# Shaping a minibinder to the strand edge and helical face of HadB

This site on HadB, a (3R)-hydroxyacyl-ACP dehydratase subunit from Roseovarius indicus, posed a mixed chemical problem. A strand edge offered backbone groups for hydrogen bonding, the neighbouring helices presented methionines and other nonpolar side chains, and charged residues bordered both. A binder had to fit these surfaces with a single fold.

Target sequence: MSHEPITWGPLRLEDFVRYAGASGDFNPLHYDRDHAQGAGMPDVIAQGMFSMGLLASSLETWFGTGRVSELSVRFRAPAFVGDSLVARVEEAGDGRVSVTLKRDDTEIVSGRAVIGAKRDG

Starting minibinder, 94 residues: MKDKAFSKLYGFEVDIPNAKDIEVTIKVDDKKNTLSYTINYIDEDDEKETIELKVTNFKGKLPDKPVVTVEGAALSDKEIKSITKRFKKVVDNL

Predicted starting complex, target first:
């Protein structure tokens, strides 16, 4: 089955707030802009875990809620306010997939996931 | 339900100063009834290290009273206690 790339963004500060609200968890990322800017950035950037969340959401769209049993990521580059990020997936067999989140040619997050069988219940 | 637990963990961070090649894995293991948050990294001495945070009573969803563990060979007892307290607080508020 073909899985079309998913575009996220352009990223806005409100997207970090909206993500936190959708998860129901008010971690420092969604209310502590000074924390993100304290790293010396000229503008608000997505924390790596926000970007991991975009990949997780993309996987649920492609494969269904509750089907992702494992997601492993490496953080390659920061994403900035204003970025448009494209999530892509490639199947590697046996329920394994490779996933990327890119701004143009720049890899922001790369990873792999395991898509589980439908729940036995 | 798995989705909800995954989403809330994306807001949890463990500070590892001077860590390189950080890889984060979030995994549900239905055979072991665990939800794990694993951090693999390279330390200042170029050694591979792992920190593993788990909810050990995760039966396809977060239980009402989560039981958590934190392990890491490079962590002191004080660090393990500190990370465990923070992780438990996050998990309890899910």
């Amino acid at each position: 089955m073909s899985h079309e790339p998913i575009t996220w963004g352009p990223l806005r500060l409100e997207d970090f707030v909206r993500y936190a609200g959708a998860s129901g968890d008010f971690n420092p990322l969604h209310y502590d802009r000074d924390h993100a800017q304290g790293a010396g950035m000229p503008d608000v950037i997505a924390q790596g875990m926000f970007s991991m969340g975009l990949l997780a959401s993309s996987l649920e769209t492609w494969f269904g809620t509750g089907r992702v049993s494992e997601l492993s990521v490496r953080f390659r580059a920061p994403a900035f306010v204003g970025d448009s990020l494209v999530a892509r997936v490639e199947e590697a067999g046996d329920g394994r997939v490779s996933v990327t989140l890119k701004r143009d040619d720049t890899e922001i997050v790369s990873g792999r996931a395991v898509i589980g069988a439908k729940r036995d219940g | 339900m798995k989705d909800k637990a995954f989403s809330k963990l994306y807001g949890f961070e463990v500070d590892i100063p001077n860590a390189k090649d950080i890889e984060v894995t979030i995994k549900v293991d239905d055979k072991k009834n665990t939800l794990s948050y694993t951090i693999n990294y390279i330390d200042e001495d170029d050694e591979k290290e792992t920190i593993e945070l788990k909810v050990t009573n995760f039966k396809g969803k977060l239980p009402d009273k989560p039981v958590v563990t934190v392990e890491g060979a490079a962590l002191s007892d004080k660090e393990i206690k500190s990370i465990t307290k923070r992780f438990k607080k996050v998990v309890d508020n899910l």

All structures here were computed, and the effects on binding are estimates drawn from them that no experiment has tested.

In the starting model, the binder's first strand paired with the target's edge, V24, I26 and V28 making backbone hydrogen bonds to target V73, L71 and S69. Binder Y10, in the first helix, lay against target M52, G53 and A56. Each candidate was made from the running best and compared with it.

## 1. E23R/K27L

E23R/K27L was predicted to be deleterious. On the binder's first strand, E23 had formed a salt bridge with target R74 and a hydrogen bond with target S72. Arginine lost both and brought like charges together, while L27 kept the lysine's contact with target E70. Repulsion was a plausible cause, although binder D21 gained a bridge to R74 and neither change was tried alone.

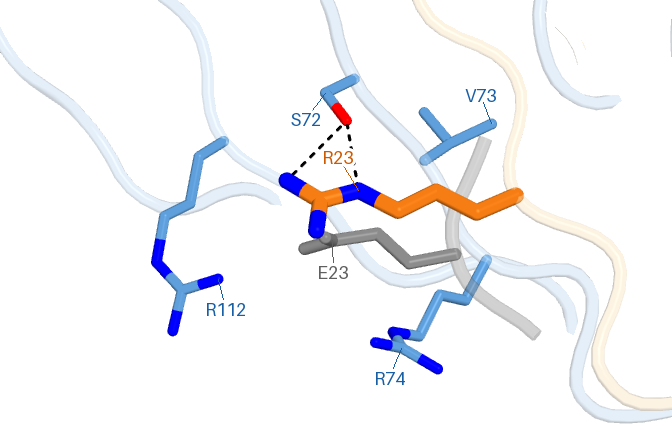
E23R beside target S72, R74 and R112, with the old side chain gray, the new one orange and target residues blue. In every panel, a dashed line is a polar contact in that particular model; the description keeps to bonds found in a majority of the models.

## 2. Y10S/G11L

With Y10S/G11L, the modelled interface improved. The binder's first helix exchanged the tyrosine's contacts with target M52, G53 and A56 for a hold on target Y19, through a backbone hydrogen bond from S10 and packing by L11, where glycine had made no lasting contact. Binder F6 and S7 also gained contacts. Moving the bulk may have let the helix settle better, and both changes entered the running best.

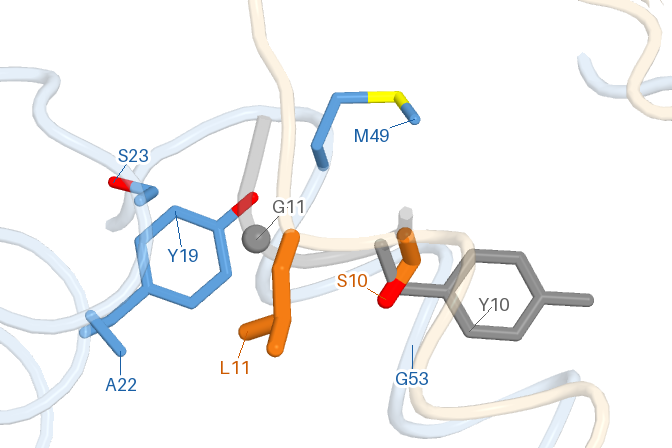
Y10S/G11L near target Y19, M49 and G53, with the old binder superimposed on the new pose.

## 3. K4H

K4H was predicted to be neutral and was not kept. In the binder's N-terminal loop, lysine had only grazed target R119, and histidine found no regular partner, so there was apparently little to lose.

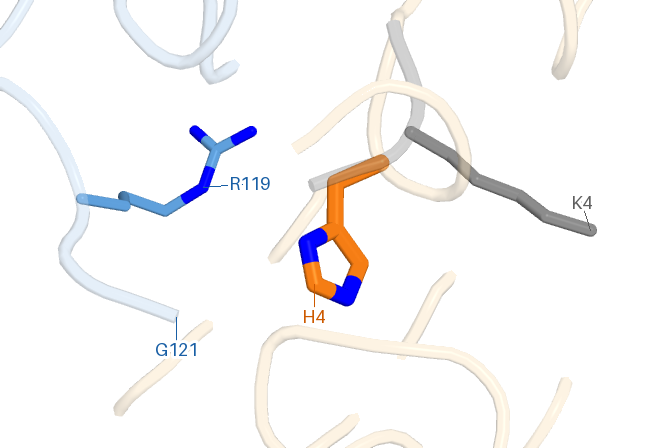
K4H with target R119 and G121.

## 4. E13K

E13K came out level in the prediction and was set aside. Binder loop residue E13 had sat near the like-charged target D25, but it also touched target M49 and hydrogen-bonded to the backbone of G48 and M49. Lysine replaced these contacts with a salt bridge to D25, perhaps an even trade.

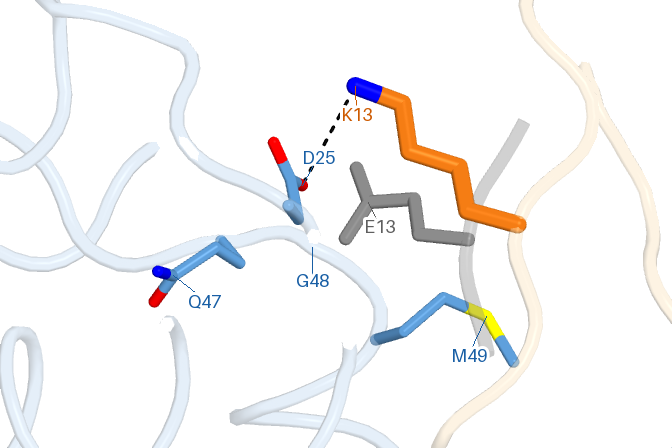
E13K among target D25, G48 and M49.

## 5. F6Y

F6Y was expected to reduce affinity. In the binder's first helix, F6 had rested along target V68, S69, E70 and L71. Tyrosine held no persistent contact, and neighbouring S7 lost contacts with target A56, S57 and E60. A hydroxyl is costly to bury, which may explain why so small an addition disturbed the helix.

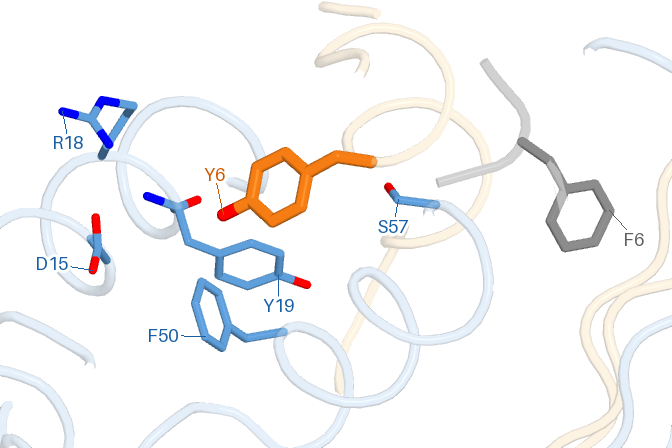
F6Y with target R18, Y19 and F50, the old binder overlaid on the new pose.

## 6. F6V/S7A

F6V/S7A came out behind in the prediction. Valine reached target V68 and S69 but no longer E70 or L71. Alanine touched target E60 without the serine's hydrogen bonds to it or its packing against target A56 and S57. Either loss could have loosened the binder's helix.

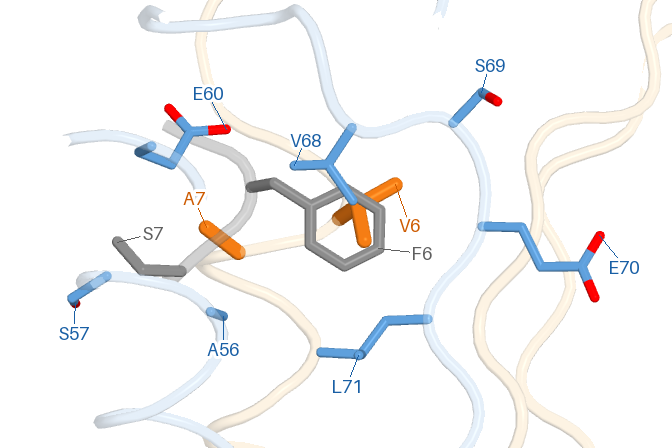
F6V/S7A facing target A56, E60, V68 and L71.

## 7. I22M/V28A

With I22M/V28A, the modelled interface deteriorated. Just before the binder's first strand, M22 kept the contact with target F75 and added a backbone hydrogen bond to it. Within the strand, A28 still paired with target S69 but lost the valine's contact with target R119. Binder F6 and S7 also lost backbone bonds to target E60, and the cost could not be assigned to either change.

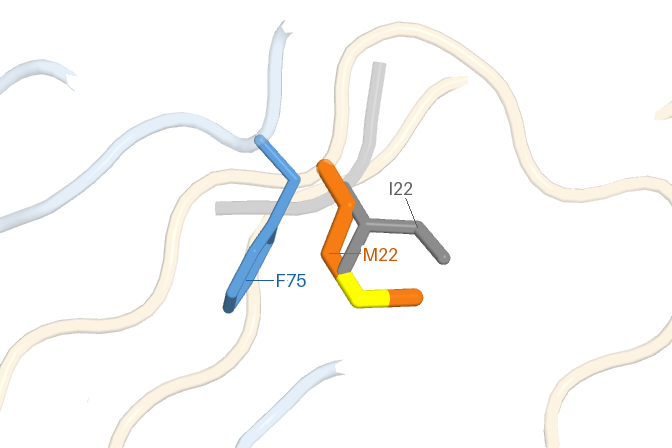
I22M next to target F75.

## 8. L11M

L11M was predicted to be harmful. Methionine still lay against target Y19 and even added a backbone hydrogen bond, but earlier in the binder's helix F6 and S7 lost their backbone bonds to target E60. Branched, less flexible leucine may have positioned the helix better.

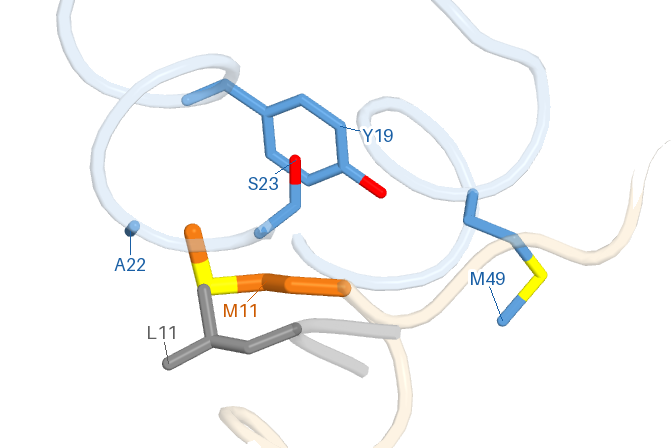
L11M beside target Y19, A22 and S23.

## 9. L11W/E13K

L11W/E13K fell behind the running best in the prediction. Tryptophan covered target A22 as well as Y19, and K13 formed a salt bridge with target D25, yet the binder's helix lost its backbone bonds to target E60. Since E13K alone had been neutral, the bulky indole was the likelier cause.

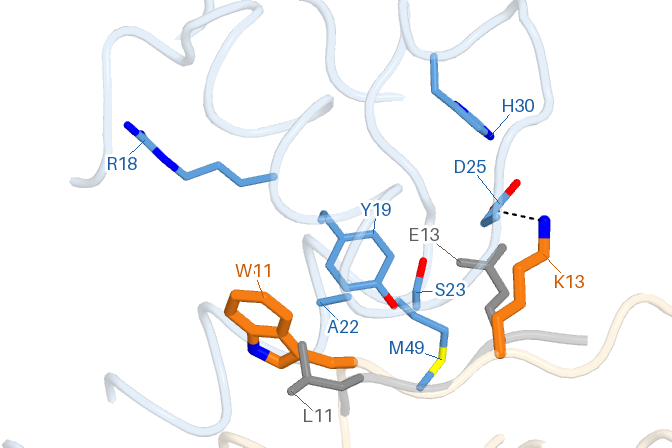
L11W/E13K with target Y19, A22 and D25.

## 10. F12M

F12M was predicted to be harmless but was not carried forward. Both side chains at this binder loop position merely brushed the surface around target Y19 and M49. Packing against M49 passed from binder E13 to V14, suggesting that the loop could rearrange at little cost.

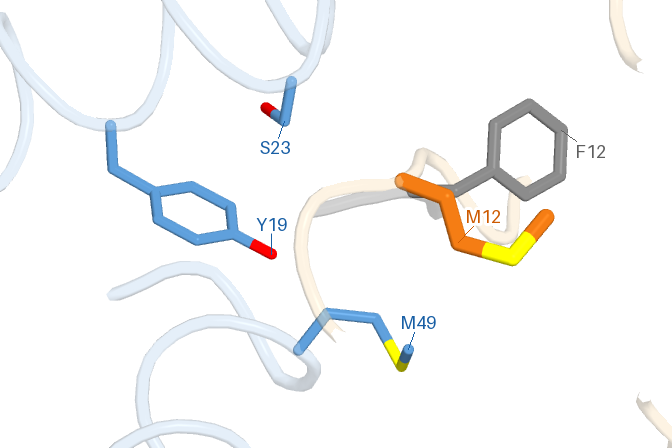
F12M near target Y19, S23 and M49.

## 11. L11K

L11K was expected to reduce affinity. Lysine preserved the contact with target Y19, but the binder lost backbone hydrogen bonds involving target E60 and M49. A flexible, charged side chain seemed a poor substitute for compact, nonpolar leucine against the aromatic ring.

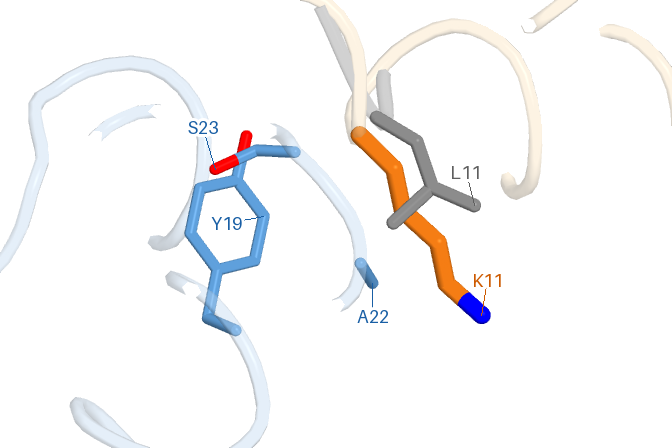
L11K alongside target Y19, A22 and S23.

## 12. E13Q/I26Y

E13Q/I26Y was predicted to be deleterious. Glutamine replaced the binder loop's charge conflict with target D25 by a hydrogen bond, while giving up bonds to the target backbone. On the binder's strand, Y26 kept the pairing with target L71 and touched target M49 as well as M52, but adjacent T25 lost contact with target E70. Given the tolerance of position 13, crowding by the tyrosine was a reasonable but unproven explanation.

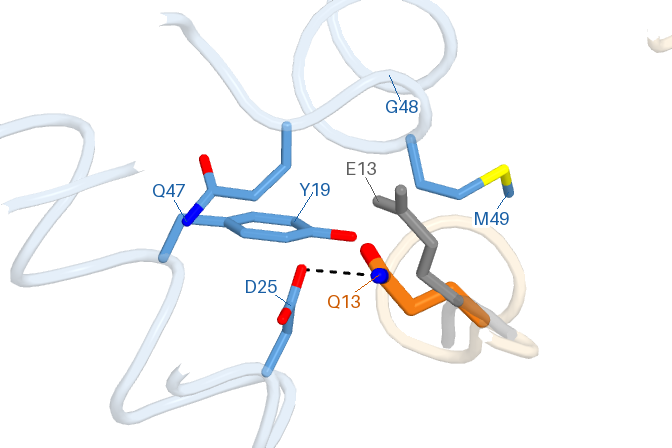
E13Q among target D25, G48 and M49.

## 13. F6V

With F6V alone, the modelled interface deteriorated. Valine again touched target V68 and S69 while missing E70 and L71, and binder S7 lost its backbone bond to target E60. The predicted penalty therefore did not require S7A, and probably reflected the lost reach of the phenyl ring.

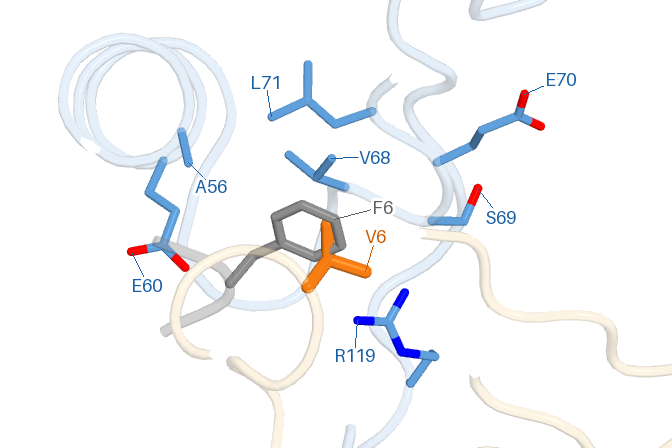
F6V facing target V68, S69, E70 and L71.

## 14. E13F/D15T

E13F/D15T left the prediction essentially unchanged, and the running best stood. Both acidic residues of the binder loop had been close to target D25. F13 lay against target G24 and D25, and T15 made no lasting contact. Any relief from repulsion may have been offset by losing the glutamate's hydrogen bonds to target G48 and M49.

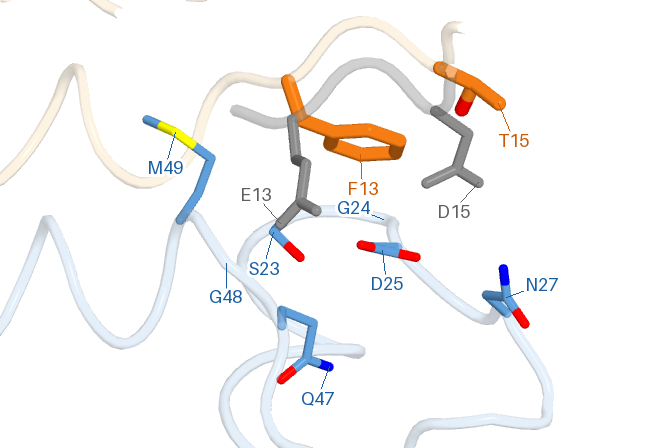
E13F/D15T near target G24, D25 and M49.

## 15. E23Q/V24L

E23Q/V24L was predicted to be harmful. On the binder's strand, glutamine hydrogen-bonded to target S72 and R74 but could not keep the salt bridges with R74 and R112. Leucine retained the valine's partners, target M49, M52, V73 and F75. Lost charge pairing would fit candidate 1 too, though the larger leucine could also have contributed.

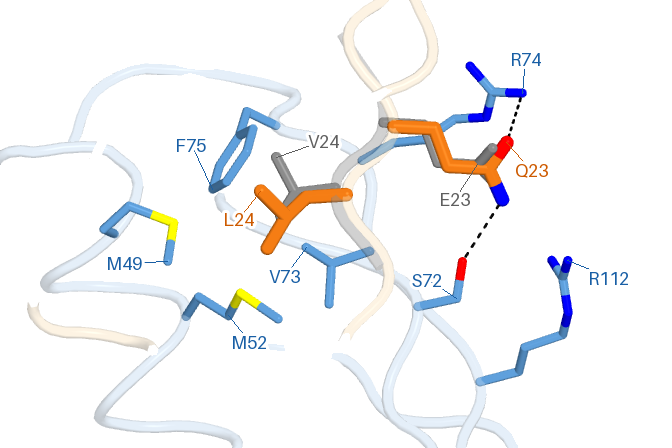
E23Q/V24L with target M49, M52, R74 and R112.

## 16. F6Y/D15T

F6Y/D15T came out behind in the prediction. This time the tyrosine stayed on the target strand and hydrogen-bonded to the backbone of V68, S69 and E70, while T15 removed a negative charge near target D25. Nevertheless, binder S7 lost contacts with target A56, S57 and E60, as with F6Y alone, which pointed to the tyrosine as the likely cause.

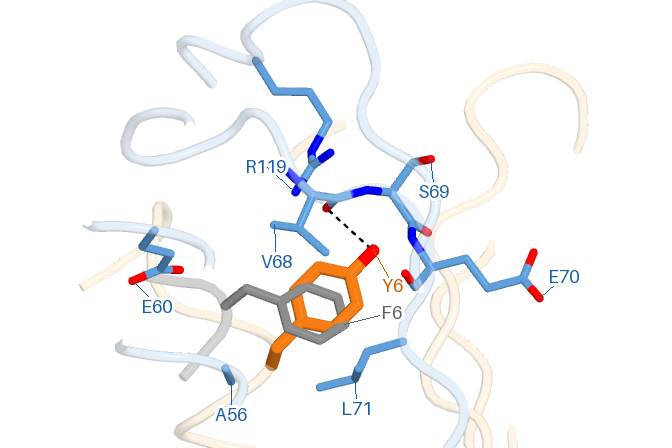
F6Y beside target E60, V68, S69 and E70.

## 17. A5I

A5I was expected to enhance affinity and joined the running best. In the binder's first helix, alanine had skimmed target E60 and T65, and isoleucine only skimmed E60 and R119, so its own contacts did not explain the gain. The effect may have been indirect: binder K2 now met target T65 and binder D3 paired with the backbone of target G66, although binder F6 and S7 shed some contacts.

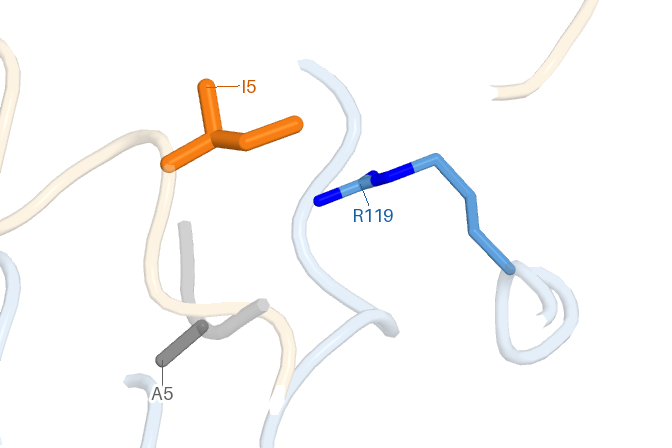
A5I near target R119, with the old binder superimposed on the new pose.

## 18. S10F

With S10F, the modelled interface deteriorated. This binder helix residue kept its backbone bond to target Y19 and added packing against target M49, M52, G53 and A56, but binder K2 and D3 let go of target T65 and G66. Like the original tyrosine, a large ring here may have filled its own patch at the expense of the fit elsewhere.

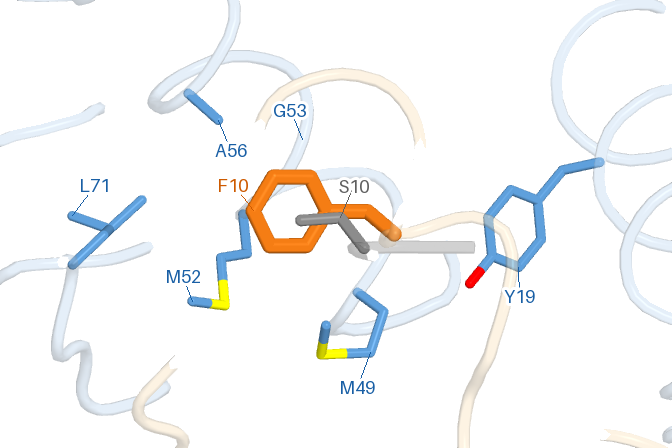
S10F among target Y19, M49, M52, G53 and A56.

## 19. K4Y

K4Y was predicted to be neutral and was not adopted. Tyrosine rested on target T65, which lysine had only brushed, and binder S7 regained contact with target A56. As with histidine, the side chain at this loop position appeared to matter little.

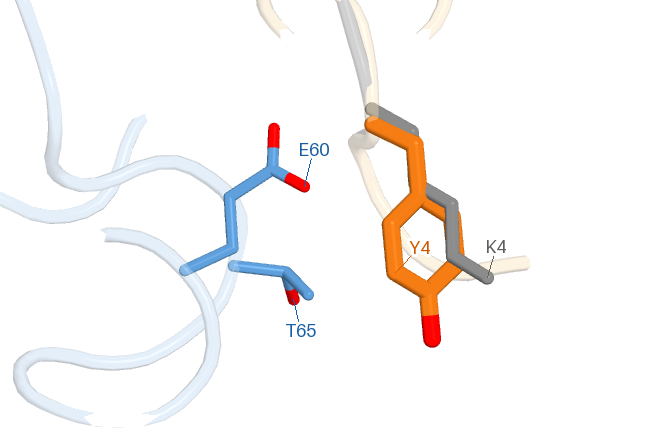
K4Y with target E60 and T65.

## The resulting design and what the predictions favoured

Candidate 17 was the best overall. It carried A5I/Y10S/G11L and came out far ahead of the starting design, with a confidently predicted interface.

Its sequence: MKDKIFSKLSLFEVDIPNAKDIEVTIKVDDKKNTLSYTINYIDEDDEKETIELKVTNFKGKLPDKPVVTVEGAALSDKEIKSITKRFKKVVDNL

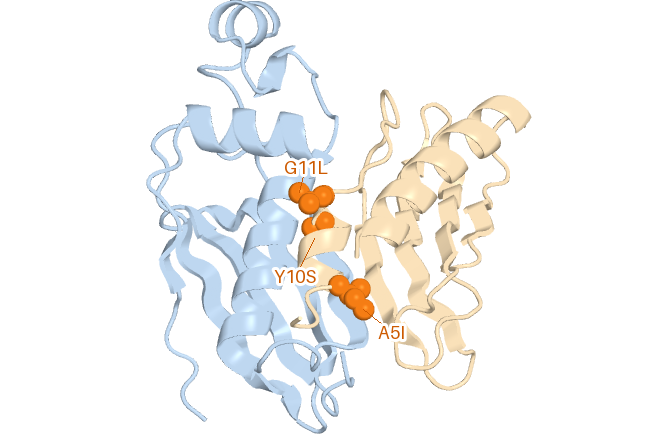
The whole final complex, with the target pale blue, the binder pale orange and side chains that differ from the start as orange spheres.

The predictions favoured a binder that combined strand pairing with a well-seated helix. Binder V24, I26 and V28 bonded to the target's strand edge, with the nonpolar side chains of the first two against target M52. An acidic residue at binder position 23 appeared to suit target R74, although the strand was only ever altered in paired changes.

In the binder's helix, the models preferred phenylalanine at 6 along target V68 to L71, serine at 10 and leucine at 11 beside target Y19, and isoleucine at 5, while serine at 7 supplied hydrogen bonds to target E60. Binder loop positions 4, 12 and 13 tolerated substitution without benefit, even when a charge conflict was removed.

The predictions argued against tyrosine or valine at binder position 6, a large ring at 10, flexible or charged replacements at 11, and probably tryptophan at 11 or loss of the negative charge at 23. Extra contacts at one residue were a poor guide when the rest of the binder lost its hold.